The target is a DUF4352 domain-containing protein from Synechocystis.

Target sequence: MTSPISGENQGVIMRVDDIVQDGRRLQLSVNLQNNSAEEVEFLYSFLEVRDQDNNLLSSFADSLPPSLPGDRQVYNGTIELFGPLPDSVRSVSIRLASYPDEKVKLQIDAIPIP

Starting binder sequence: DLKPGQRIRFLHAEENKGEVISAFAAEDAKGRTVYLFLVIAPSAEAVRPGNEFLAAGRRFRILKSAWDRKYLFNLVAEELN

In silico complex, binder last:
């Protein structure tokens, strides 16, 4: 059983709900919640997933809202990692910053890779 | 040849012109090569999964598409012969 892993900044929360490994596929189930009063914009093309040695991994974020309303609702999506993942990868981090001025910076560290 | 600024022609849209912002090769779960694109496209219809596009004389089929904002789309694509 994996406990949720999360990062929070300025009332915006990102959580990792599940990690699914299926052969060569690794997928993170994630969610975002904005508990602030202000809408926050993200560009998911700039979302970064890095391993424990700070190496950038290939990823694709899907189903997350580009404009995150300040409505306190939970918005679910996925981050798929594309391979091959080196055998040396033990954990990953996610970094995501608001657009255009990066006022909201979300970081989740030490997400364990089974 | 898939550098930023590379022109795209979408094959299944009335407005069919776009542009590569970035492109990277990777592997899917079965070890097959796929391409992770960030593109400018005229509409979500132009980049609907199953649709095809040409860039730098190479032909791609869109496997996944996610709207980012305005005219920016993230794509997972496979190259066709």
């Amino acid at each position: 059983m994996t406990s949720p892993i999360s990062g929070e900044n300025q009332g915006v929360i990102m959580r990792v709900d599940d990690i699914v490994q299926d052969g060569r596929r690794l997928q993170l189930s994630v969610n975002l919640q904005n508990n602030s009063a202000e809408e926050v914009e993200f560009l998911y093309s700039f979302l970064e997933v890095r391993d424990q040695d700070n190496n950038l991994l290939s990823s694709f974020a899907d189903s997350l809202p580009p404009s995150l309303p300040g409505d306190r609702q939970v918005y679910n999506g996925t981050i798929e990692l594309f391979g091959p993942l080196p055998d040396s990868v033990r954990s990953v981090s996610i970094r995501l910053a608001s657009y255009p001025d990066e006022k909201v910076k979300l970081q989740i560290d030490a997400i364990p890779i089974p | 040849d898939l550098k930023p600024g590379q022109r795209i022609r979408f094959l299944h849209a009335e407005e069919n012109k776009g542009e590569v912002i970035s492109a990277f090769a990777a592997e899917d779960a079965k070890g097959r090569t796929v391409y992770l694109f960030l593109v400018i496209a005229p509409s979500a219809e132009a980049v609907r999964p199953g649709n095809e596009f040409l860039a730098a004389g190479r032909r791609f089929r869109i496997l996944k598409s996610a709207w980012d904002r305005k005219y920016l789309f993230n794509l997972v694509a496979e190259e066709l012969n």

All structures and outcomes here are computed predictions of the interface and its quality, with no experiments behind them.

The first step changed the binder's Ala26 to Val, and the result scored below the starting design. Ala26, on strand 2, had rested against the target's Phe82. With valine the binder could not be placed reliably, so there were no new contacts to inspect, but a branched side chain may have been too bulky here.

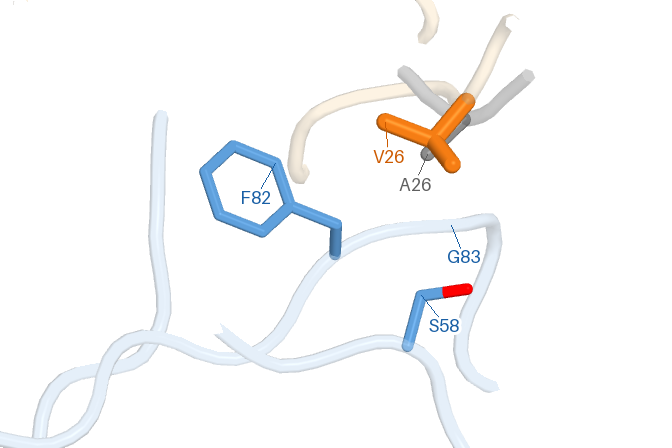
Ala26 to Val near the target's Ser58, Phe82 and Gly83, with the old side chain gray, the new one orange and target residues blue. Only one of the repeated predictions is pictured each time, with dashes for its possible hydrogen bonds; a bond that most other predictions lack is treated as absent in the text.

Changing the binder's Ala29 to Asp scored above the start and became the running best. This loop position lay against the target's Arg25 both before and after. No salt bridge appeared, though a negative charge beside an arginine plausibly made a better electrostatic match.

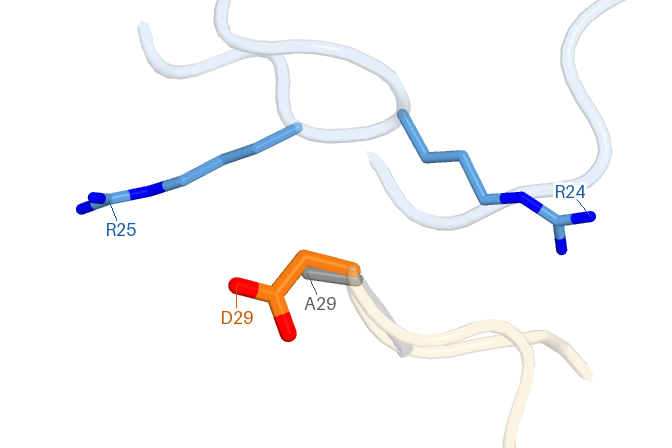
Ala29 to Asp, with the target's Arg24 and Arg25.

The next step combined Leu38 to Glu, Arg69 to Leu and Leu75 to Phe in the binder, and scored far below the running best. Leu38 had touched the target's Ser45, while Leu75 only grazed its Phe60. Arg69 had formed a salt bridge with the target's Glu41, leaned on its Leu43 and Tyr99, and hydrogen bonded to that tyrosine. Leucine cannot supply those polar interactions, but with simultaneous changes and no dependable model of the complex, the blame could not be assigned.

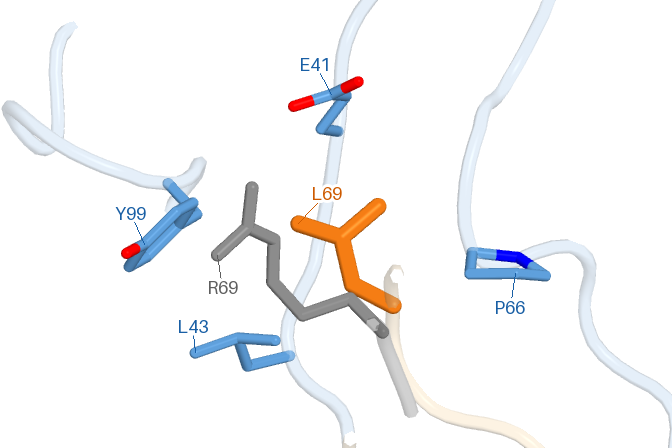
Arg69 to Leu, with the target's Glu41, Leu43, Pro66 and Tyr99.

A binder carrying Leu36 to Tyr, Arg69 to Leu and Leu75 to Arg also scored far below the running best. Its placement was uncertain. Besides removing the arginine at 69, it put a large ring on strand 3, where Leu36 had fitted against the target's Ser58 and Phe82. Either change could have hurt, as could the new charge at 75.

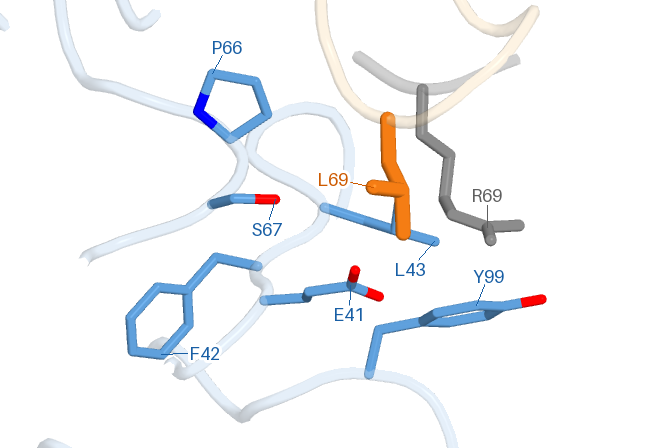
Arg69 to Leu among target residues including Glu41, Phe42, Leu43 and Tyr99.

Together, the binder substitutions Glu27 to Tyr, Arg69 to Lys and Tyr71 to Asn scored below the running best. Tyrosine kept Glu27's backbone hydrogen bond to the target's Gly83, but lost the salt bridge to its Arg24 and the packing against Gly83 and Pro84. Lys69 held on to the target's Glu41 and Leu43 but not Tyr99, and loop position 71 had no lasting contact in either form. The binder's Asp29 gained contact with the target's Arg24, apparently too little to compensate.

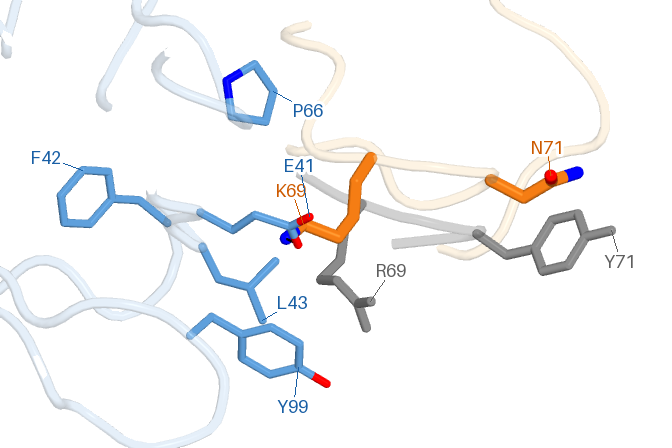
Arg69 to Lys and Tyr71 to Asn, with target residues including Glu41, Leu43 and Tyr99.

On its own, changing the binder's Glu27 to His scored far below the running best. No trustworthy binding arrangement emerged. Histidine lacks the negative charge that had paired with the target's Arg24, which suggests that this salt bridge helped hold strand 2 against the target's backbone.

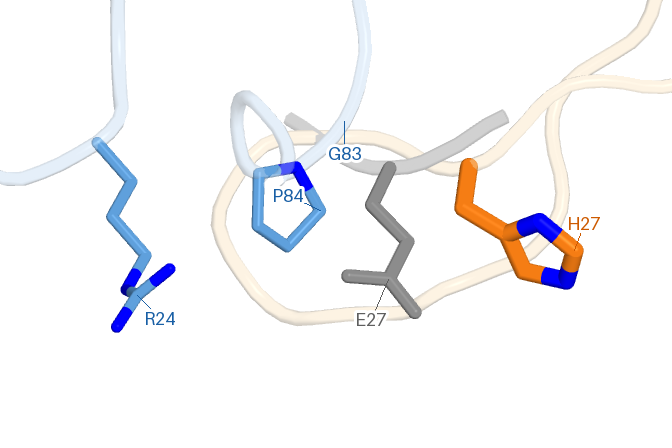
Glu27 to His, with the target's Arg24, Gly83 and Pro84.

Next came Lys3 to Arg, Leu38 to Val and Arg69 to Lys. This binder scored above the running best, and all three substitutions were carried forward. Loop position 3 stayed out of the interface, and Val38 touched the target's Ser45 as leucine had. Lys69 kept the salt bridge to the target's Glu41 and contact with Leu43 and Tyr99, though not the hydrogen bond to Tyr99. The binder's Asp68 also settled against the target's Tyr44. That closer fit may have helped, but no single substitution could be credited.

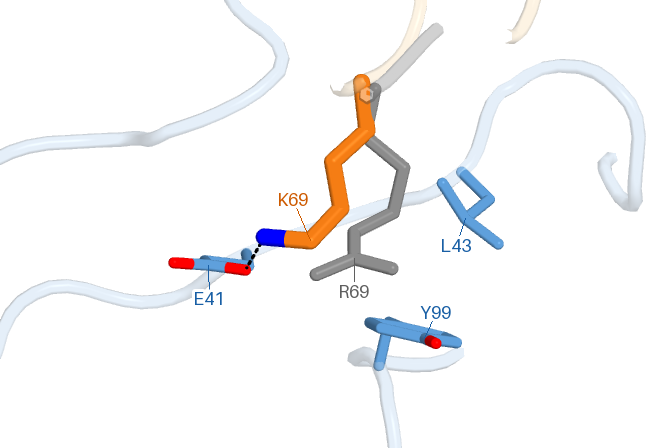
Arg69 to Lys, with the target's Glu41, Leu43 and Tyr99.

With Gly31 to Tyr, Leu75 to Ala and Val76 to Ile, the binder scored far below the new running best. Gly31 and Leu75 had only brushed the target's Arg24 and Phe60, respectively, whereas Val76, on strand 6, had nestled against both Phe60 and Phe82. Isoleucine may have crowded those rings, although the complex was too uncertain to separate the effects.

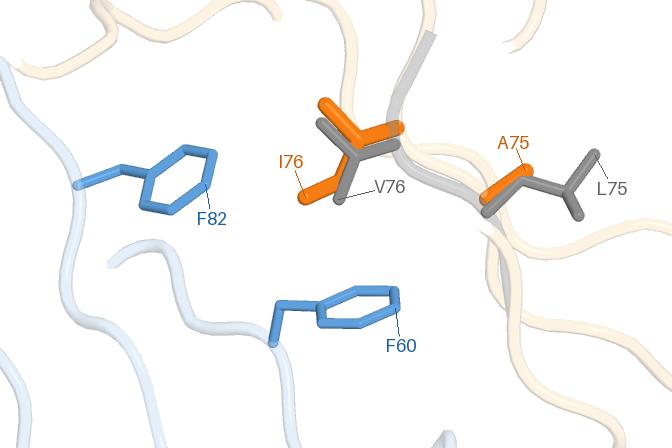
Val76 to Ile and Leu75 to Ala, with the target's Phe60 and Phe82.

The step from Asp68 to Phe, on the binder's strand 5, scored far below the running best. Aspartate had touched the target's Leu43 and Tyr44 and hydrogen bonded to the backbone of Tyr44 and Ser45, as well as to the Ser45 side chain. A small carboxylate suits exposed backbone amides in a helical turn. Phenylalanine cannot make those bonds, which probably explains why the binder found no reliable placement.

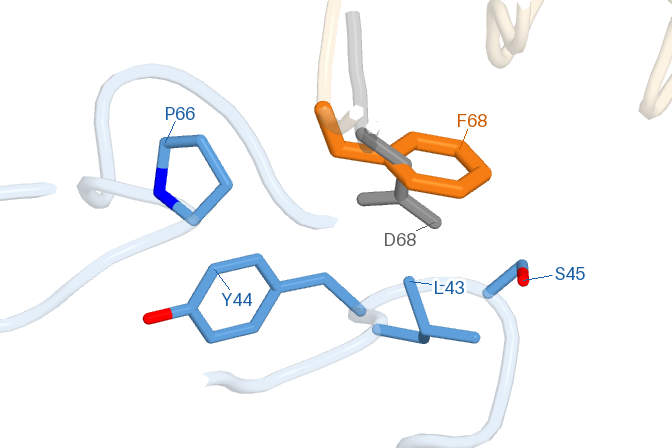
Asp68 to Phe, with the target's Leu43, Tyr44, Ser45 and Pro66.

Switching the binder's Ala26 to Ser gave a design that scored far below the running best. Alanine had by now only light contact with the target's Ser58, Phe82 and Gly83, and serine added a hydrogen bond to the Gly83 backbone. The contacts alone did not explain the drop. Taken with the valine result, it suggested a site that tolerates little beyond a methyl group.

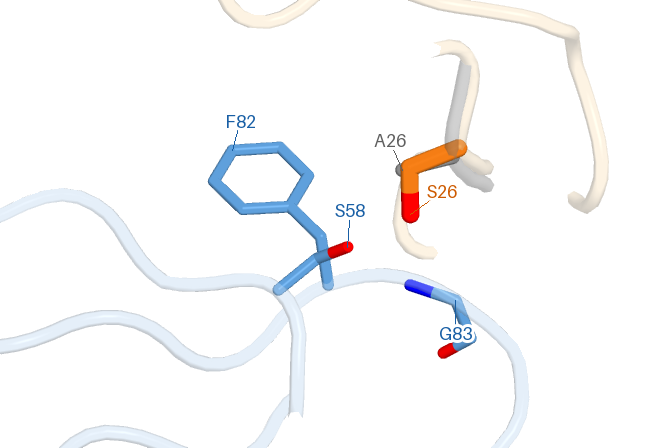
Ala26 to Ser, with the target's Ser58, Phe82 and Gly83.

Trp67 to Lys, on the binder's strand 5, scored above the running best and was kept. Tryptophan had lain against the target's Pro66, which lysine hardly reached, and the binder's Lys69 lost its salt bridge to the target's Glu41. These losses did not account for a gain. One possibility is that a flexible, polar side chain suited the edge of the interface better than a large ring.

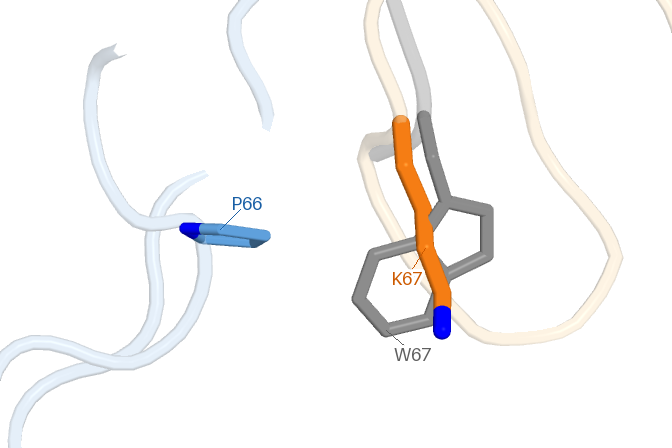
Trp67 to Lys, with the target's Pro66.

On the same binder strand, Lys64 to Thr scored far below the running best. Lysine had stretched along the target's Phe60 and formed a salt bridge with its Glu80. Threonine made no lasting contact, and the binder sat differently on the target. Lysine's long hydrocarbon stem and charged tip therefore seemed to help set the orientation.

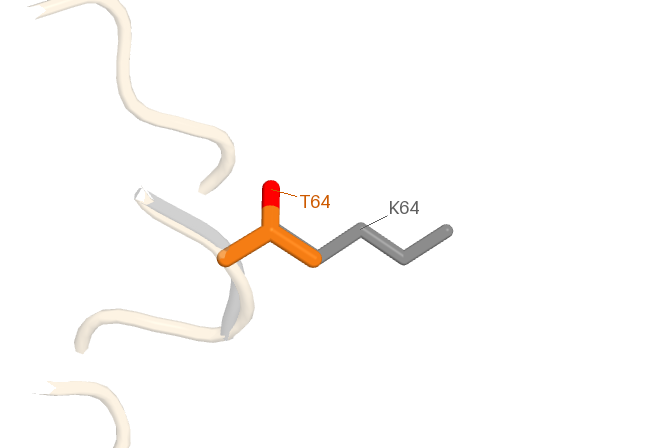
Lys64 to Thr, with the old binder laid onto the new pose.

Lengthening the binder's Asp29 to Glu scored about level with the running best, so aspartate stayed. Both acids lay against the target's Arg24 and Arg25. Glutamate also came close to the target's Glu80, where repulsion between like charges may have cancelled any benefit of its longer reach.

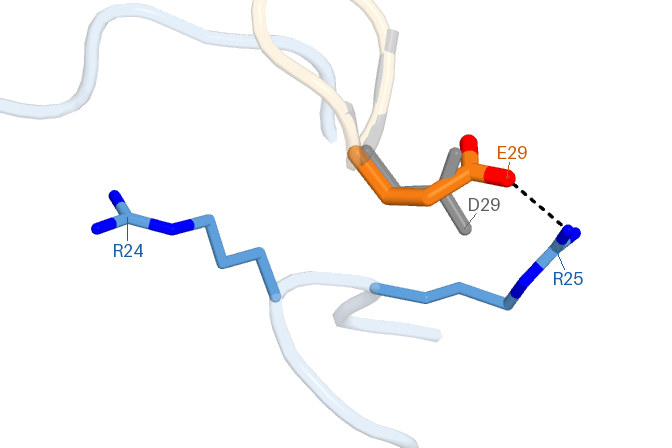
Asp29 to Glu, with the target's Arg24 and Arg25.

Val38 to Thr, on the binder's strand 3, left the score essentially unchanged, and valine was retained. The two side chains have nearly the same shape, and each touched the target's Ser45. Threonine's hydroxyl gained no hydrogen bond to the target.

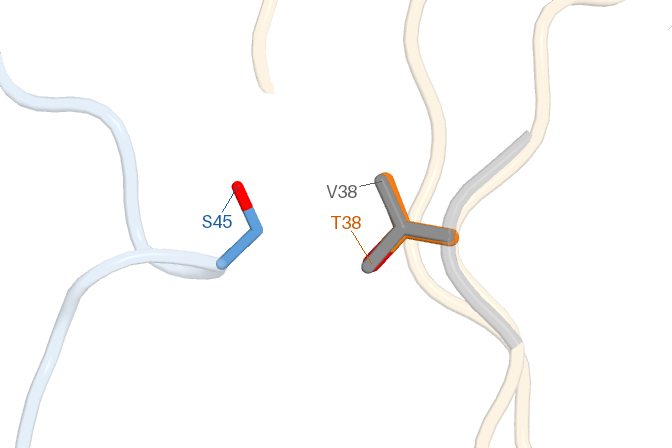
Val38 to Thr, with the target's Ser45.

When the binder's Gly31 was changed to Glu, the design scored below the running best. Glycine had only skimmed the target's Arg24, while glutamate pressed against it and formed a salt bridge, so the contacts did not explain the result. Glycine allows backbone shapes that other residues resist, and losing that freedom may have cost more than the bridge returned.

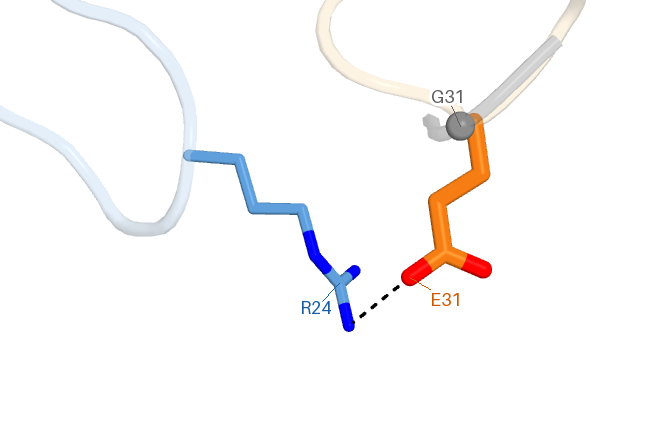
Gly31 to Glu, with the target's Arg24.

A step combining Ala26 to Ser, Leu36 to Ala and Lys64 to Tyr in the binder scored far below the running best. The binder shifted to a different pose, with none of the new residues steadily touching the target. Leu36's contacts with the target's Ser58 and Phe82 were gone, as were Lys64's with Phe60 and Glu80. Serine at 26 and the loss of Lys64 had each been costly alone, so the share due to Ala36 was unclear.

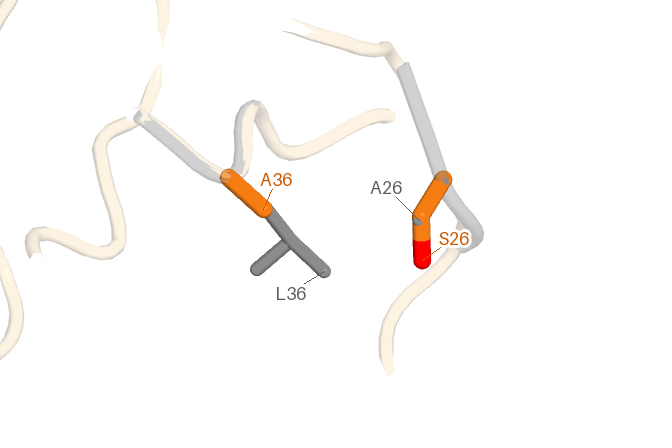
Leu36 to Ala and Ala26 to Ser, with the old binder laid onto the new pose.

Enlarging the binder's Val76 to Phe scored far below the running best. Valine had fitted against the target's Phe60 and Phe82, and the variant gave no convincing complex. Although aromatic rings often pack well together, there was probably no room for another here.

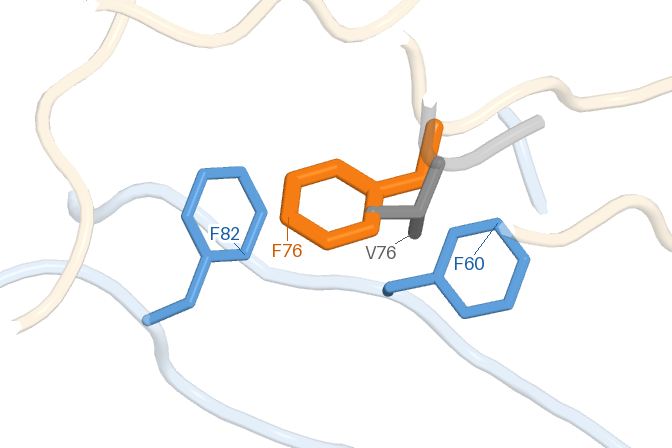
Val76 to Phe, with the target's Phe60 and Phe82.

The binder with Glu27 to Leu, Lys30 to Met and Lys69 to His scored far below the running best. Leu27 preserved the backbone hydrogen bond to the target's Gly83 and contact with Pro84, but gave up the Arg24 salt bridge. Met30 lost lysine's faint contact with that arginine. His69 touched the target's Glu41, Leu43 and Tyr99, hydrogen bonding to Glu41 in place of Tyr99, while the binder's Leu72 came away from Leu43. The missing acid at 27 fitted the earlier pattern, though this step did not isolate it.

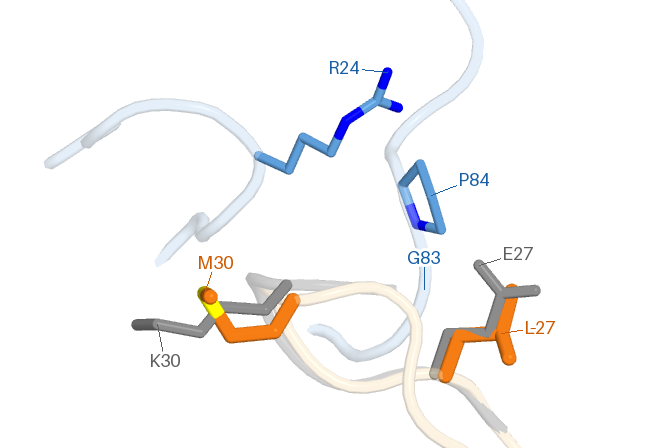
Glu27 to Leu and Lys30 to Met, with the target's Arg24, Gly83 and Pro84.

Changing the binder's Val76 to Tyr likewise scored far below the running best. As with phenylalanine, the binder could not be positioned with confidence. The likeliest reason was again too much bulk where valine had met the target's Phe60 and Phe82.

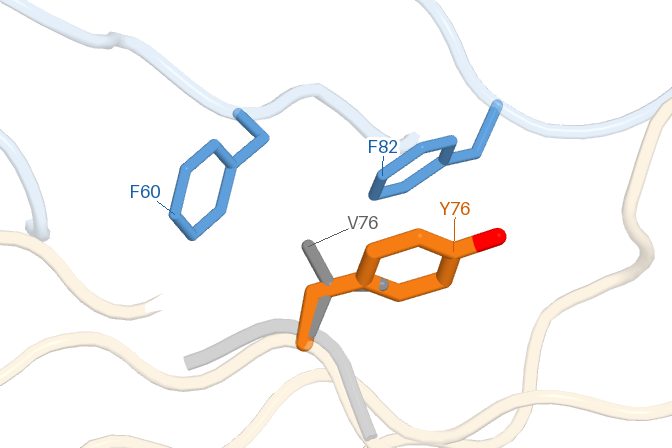
Val76 to Tyr, with the target's Phe60 and Phe82.

The best design overall carried Lys3 to Arg, Ala29 to Asp, Leu38 to Val, Trp67 to Lys and Arg69 to Lys. It scored far above the start, with a confidently predicted interface.

Final binder sequence: DLRPGQRIRFLHAEENKGEVISAFAAEDDKGRTVYLFVVIAPSAEAVRPGNEFLAAGRRFRILKSAKDKKYLFNLVAEELN

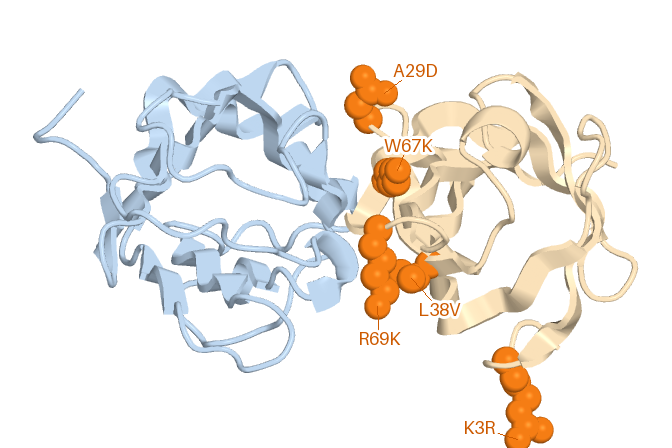
The whole final complex, with the target pale blue, the binder pale orange and the side chains that differ from the start as orange spheres.

For this target, the predictions favored compact side chains over its Phe60 and Phe82. The binder's Val34, Leu36, Ala66 and Val76 covered those rings, helped by Asn74, with a small Ala26 alongside. Around that core they favored matched polar groups: Glu27 for the target's Arg24, an acid at 29 beside its Arg24 and Arg25, Lys64 reaching across its Phe60 to Glu80, and Asp68 hydrogen bonding to its Tyr44 and Ser45. Binder position 38 accepted valine or threonine, 67 did better with lysine than tryptophan, and the leading designs had lysine or arginine at 69, beside the target's Leu43 and Tyr99.

The predictions argued against aromatic rings at binder positions 68 and 76, valine or serine at 26, glutamate at 31, and removing the charge at 27 or 64. An added hydrogen bond or salt bridge did not guarantee a better design, and the favored binders kept both the close hydrophobic fit and the polar anchors around it.